# Fitting a minibinder to a cysteine hydrolase

A proline sits on a surface loop of our target, a cysteine hydrolase from Gammaproteobacteria, beside a tyrosine and a tryptophan. A 69-residue minibinder with three helices lies across this loop and its neighbours. Every structure and outcome here is computed, and none has been checked by experiment.

Target: MSKTALIVIDVQESFKHAPYWDDTEFAGYAERQNKLISAARSKGWPVVFILHNAKSGVFSPESGYVRLMDFVDAREDDPVFNKWAHNAVLKTGLQEWLQEQGIEKIVVSGIRTEQCCESTTRLASDLGYKMEFVLDATLTFPMVHPLTGETVSPEQIRKHTALVLEKRFASIKFVEDYLVKS

Starting binder: GLSKEALKELEEAKRRYKELQKIMPKDPNESFKDKKEYGRLMGEFQAAAFEEDYKAQLKALDKIEKLKK

Each round mutates the best design so far and is compared with it. Mutations always refer to the binder.

## Helix 2 and its surroundings

Q: Loop residue P28 rests on target G149 and E150. In helix 2, R40 makes a backbone hydrogen bond with target P146, and A49 touches target Y20. Are P28R, R40M and A49G bad news for predicted binding?

A: Yes, very bad news. M40 keeps the backbone bond, but R28 and G49 find no lasting partner. Losing proline and gaining glycine may also loosen the binder.

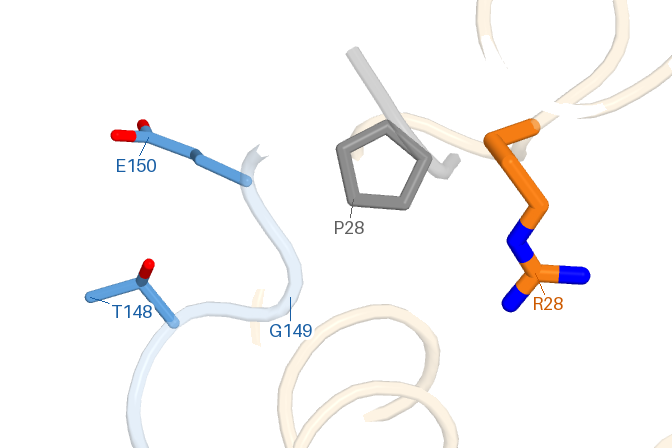
P28R near target T148, G149 and E150, with the old side chain gray, the new one orange and target residues blue. Here and below, any dashes link polar atoms that lie close in one sampled model; some don't hold up in repeat predictions, and the text doesn't count them.

Q: L10 in helix 1 touches target P19 and V58. In helix 2, K35 forms a salt bridge with target E150, and M42 contacts target V144. Does the L10Y, K35E, M42Y variant gain or lose predicted affinity?

A: It loses a great deal, and the binder can no longer be placed reliably. Charge repulsion at target E150 and crowding by the tyrosines are both plausible causes.

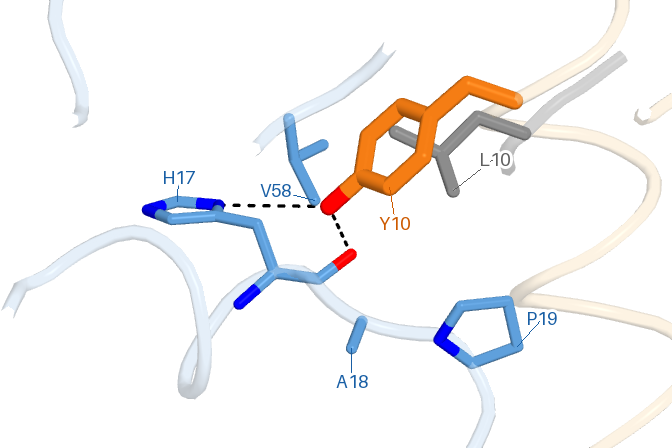
L10Y beside target H17, A18, P19 and V58.

## Around the proline loop

Q: Q57 in helix 3 only grazes target P19. Is predicted binding better after Q57M, or not?

A: Better, yes. M57 settles against the proline, whose nonpolar ring probably suits methionine more than a polar amide. This becomes the best design so far.

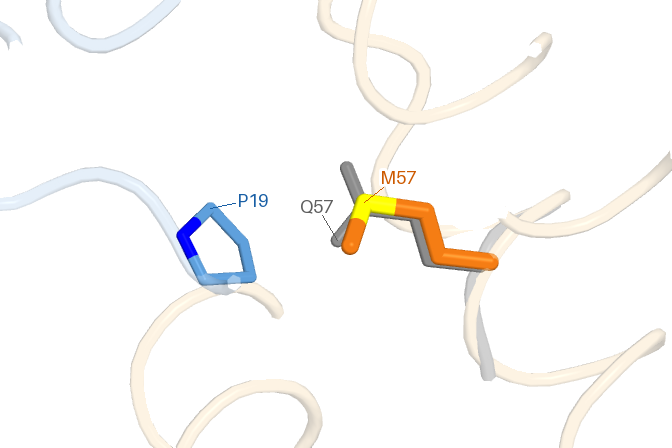
Q57M beside target P19.

Q: F50 in helix 2 lies against target R112, Q115 and M143, while Q21 in helix 1 and L67 in helix 3 have no regular partners. Is modelled binding impaired by Q21R, F50D and L67N?

A: Not at all; it is enhanced, and all three carry forward. R21 forms a salt bridge with target D22, D50 just reaches target H86, and N67 stays clear. The new charge pair may help, though its share is unknown.

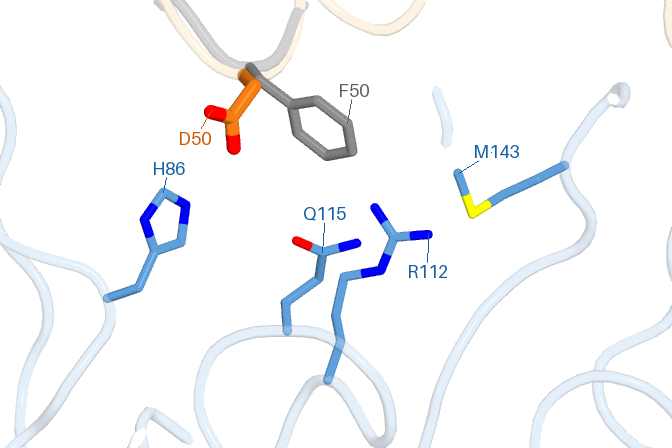
F50D among target H86, R112, Q115 and M143.

## The 52 loop and its flanks

Q: E52, between helices 2 and 3, lies along target S56, G57 and F59, and hydrogen-bonds to the backbone of target S56 and V58. R40 and A49 still contact target P146 and Y20. Do R40L, A49N and E52Q sacrifice predicted binding strength?

A: Yes, strength is sacrificed. L40 and N49 keep their partners, but Q52 touches target V58 and F59 without those hydrogen bonds, which may explain the drop.

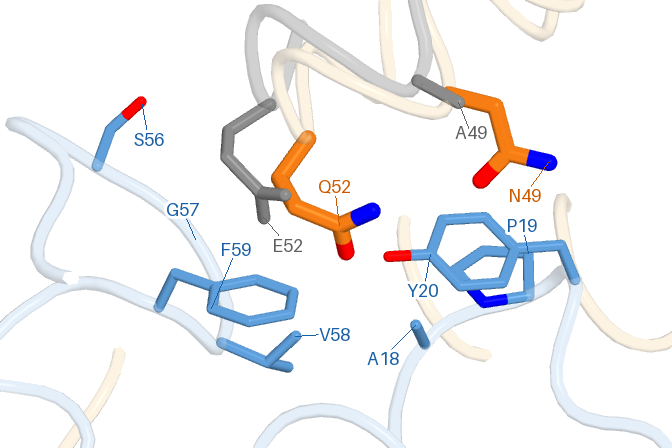
E52Q and A49N near target P19, Y20 and S56 to F59.

Q: Q46 in helix 2 leans on target M143 and hydrogen-bonds to the backbone of target V144. Is Q46N expected to bind worse?

A: Yes, worse. N46 scarcely reaches either residue. The amide is the same, but a side chain one carbon shorter seems unable to deliver it.

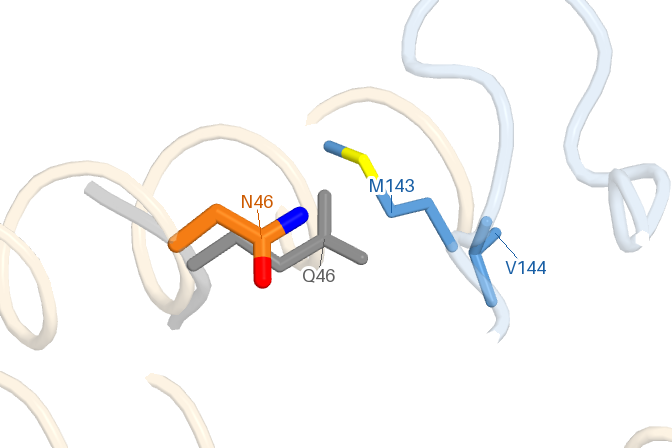
Q46N beside target M143 and V144.

Q: L2, near the N-terminus, touches target G57 and S63, R21 pairs with target D22, and E52 lines target S56 to F59. Are L2V, R21N and E52T bad news for predicted binding?

A: Yes, by a wide margin. V2 keeps its contacts, but N21 loses the salt bridge. T52 bonds to target S56 while letting go of target V58 and F59. Either loss could matter.

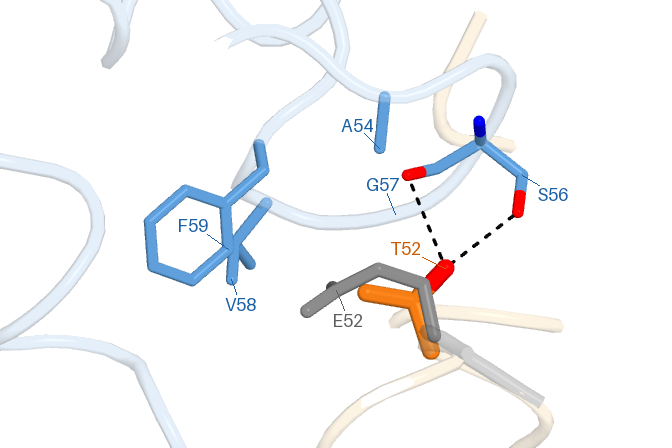
E52T beside target A54 and S56 to F59.

## Helix 1

Q: In helix 1, A13 touches target P19, while A6 and E19 make no consistent contact. Does the A6E, A13I, E19K variant gain or lose predicted affinity?

A: It gains, becoming the best design so far. E6 hydrogen-bonds to the backbone of target G57, I13 offers the proline a larger nonpolar surface, and K19 remains unengaged. This round alone cannot assign the credit.

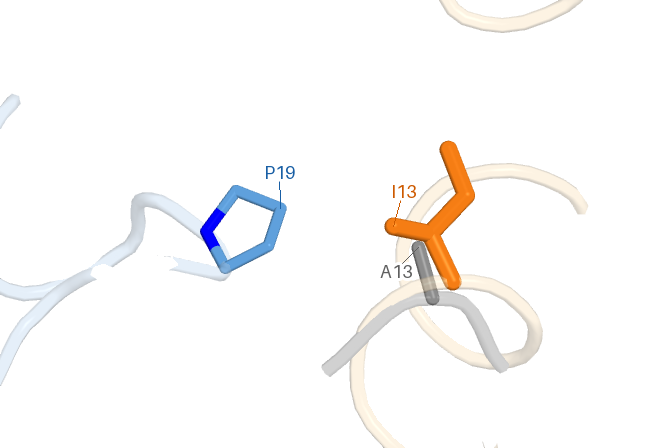
A13I beside target P19.

Q: I13 now rests on target P19. Is predicted binding better after I13A, or not?

A: No, it is worse. A13 still touches the proline, but binder E52 loses its hydrogen bonds to the target. This reversal shows that isoleucine contributes, perhaps by covering the ring more fully and steadying the pose.

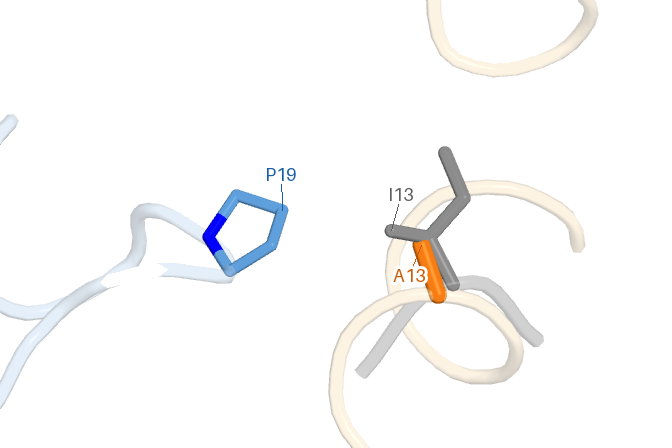
I13A beside target P19.

## Along target residues 143 to 151

Q: Y38 in helix 2 spans target V144 and G149. Is modelled binding impaired by Y38V?

A: Yes, impaired. V38 holds neither residue, and binder M24 loses a backbone hydrogen bond with target T151. Valine probably lacks the reach and breadth of the aromatic ring.

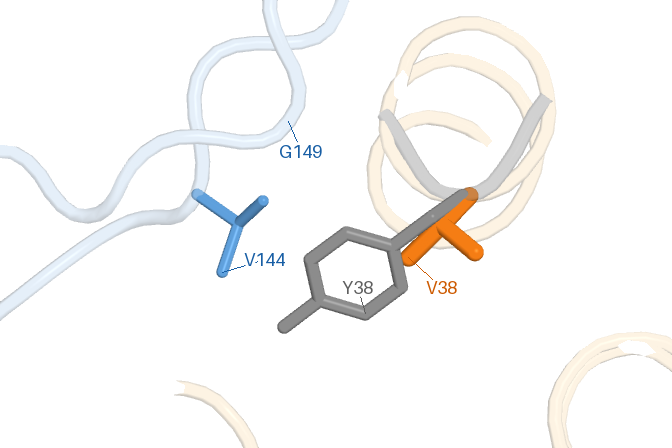
Y38V near target V144 and G149.

Q: Q46 hydrogen-bonds to the backbone of target V144, while E52 and helix 3's Y54 both bond to that of target V58. Do Q46L, E52Q and Y54F sacrifice predicted binding strength?

A: Yes, heavily. Here Q52 keeps all of the glutamate's contacts. L46 only brushes target M143, and F54 touches target G57 but has no hydroxyl to bond with. These two lost polar groups are the likelier cause.

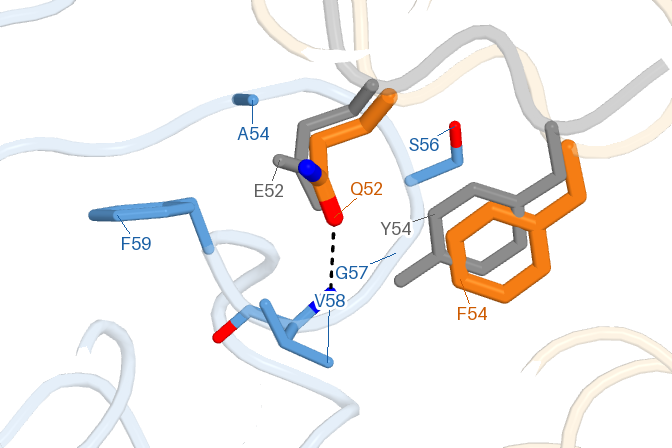
E52Q and Y54F beside target A54 and S56 to F59.

Q: L10 touches target P19. In helix 2, K36 skims target P146 and L147, and G39 skims target V144 to P146 and G149. Is the L10V, K36R, G39Y variant expected to bind worse?

A: Yes, far worse, with no trustworthy bound arrangement. A tyrosine may not fit where glycine already approaches the target, though the other mutations could contribute.

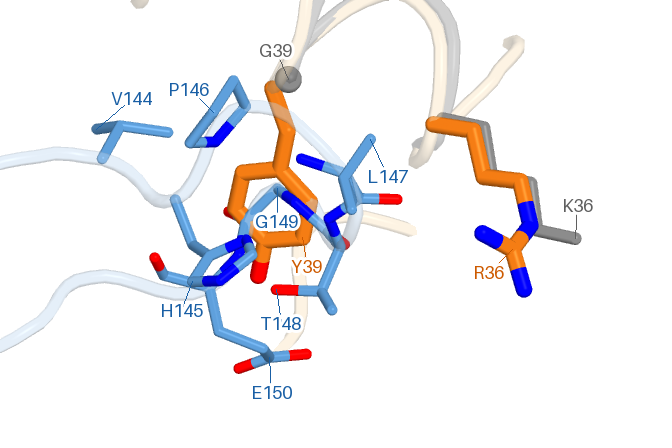
G39Y and K36R, laid onto the earlier design's pose, beside target V144 to E150.

## Along target residues 54 to 63

Q: I13 and Y17 in helix 1 share target P19, with Y17 also touching target Y20. E52 runs along target A54 and S56 to F59. Are I13V, Y17H and E52V bad news for predicted binding?

A: Yes, very. V13 stays on the proline, H17 trades its packing for a hydrogen bond to the proline's backbone, and V52 keeps only target G57. Thinner coverage of both loops is a likely reason.

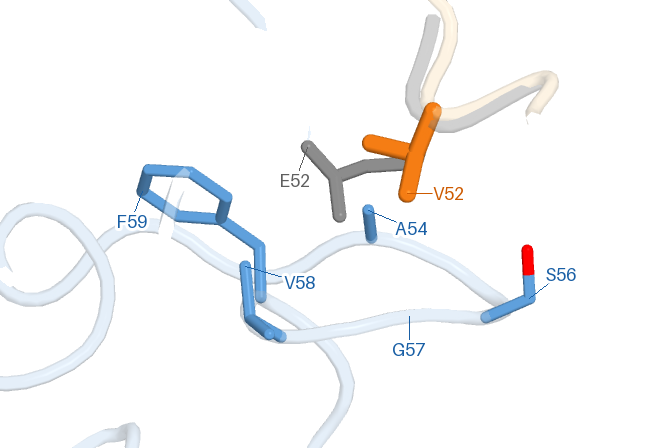
E52V beside target A54 and S56 to F59.

Q: P28 now only brushes target G149, loop residue D34 has no regular partner, and E52 retains its contacts. Does the P28G, D34S, E52N variant gain or lose predicted affinity?

A: It loses affinity. G28 and S34 do not engage the target. N52 keeps the backbone bond to target S56 but misses target V58, perhaps because it is shorter.

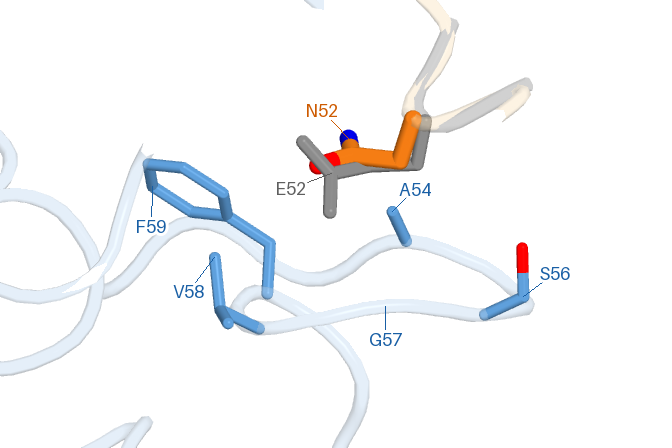
E52N beside target A54 and S56 to F59.

Q: L2 sits against target G57 and S63. Is predicted binding better after L2I, or not?

A: Not better; about the same, so leucine stays. I2 keeps target G57 and gives up target S63, suggesting that the latter contact matters little.

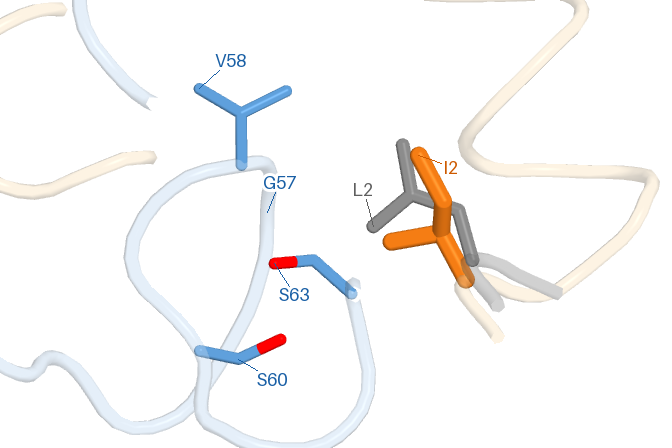
L2I near target G57, V58, S60 and S63.

Q: E6 hydrogen-bonds to the backbone of target G57, P28 brushes target G149, and D50 now hydrogen-bonds to target H86. Is modelled binding impaired by E6A, P28Y and D50E?

A: Yes, severely. A6 loses its bond, Y28 lies on target E150, and E50 still bonds to target H86. Losing that first bond or the proline's stiffness may contribute, but the contacts hardly explain so large a fall.

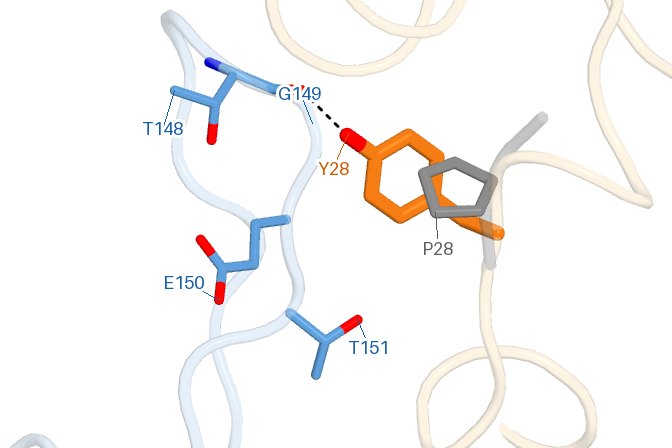
P28Y beside target T148 to T151.

## What this target wants

The best design overall carries A6E, A13I, E19K, Q21R, F50D, Q57M and L67N. It is predicted to bind far better than the start, with a confidently modelled interface.

Final binder: GLSKEELKELEEIKRRYKKLRKIMPKDPNESFKDKKEYGRLMGEFQAAADEEDYKAMLKALDKIEKNKK

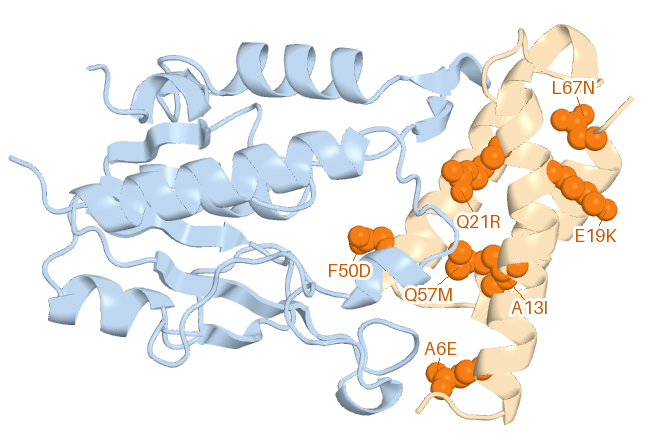
The final complex, with the target pale blue, the binder pale orange and side chains that differ from the start as orange spheres.

The predictions favor substantial nonpolar side chains around target P19. Binder I13 and M57 each have support from a single mutation, and L10 and Y17 join them on the ring.

Along target M143 to T151, the predictions favor reach: binder Y38 for its broad ring and Q46 for an amide that meets the backbone. Shortening either lowers predicted binding.

Other preferences are less certain because they come from combined mutations. They favor binder E6, E52 and Y54 as hydrogen-bond partners for the backbone of target S56 to V58, and positive R21 and K35 opposite target D22 and E150. Binder position 2 accepts leucine or isoleucine. The same tentative evidence argues against bulk at binder G39, a negative charge at binder position 35, and replacing binder P28 or E52.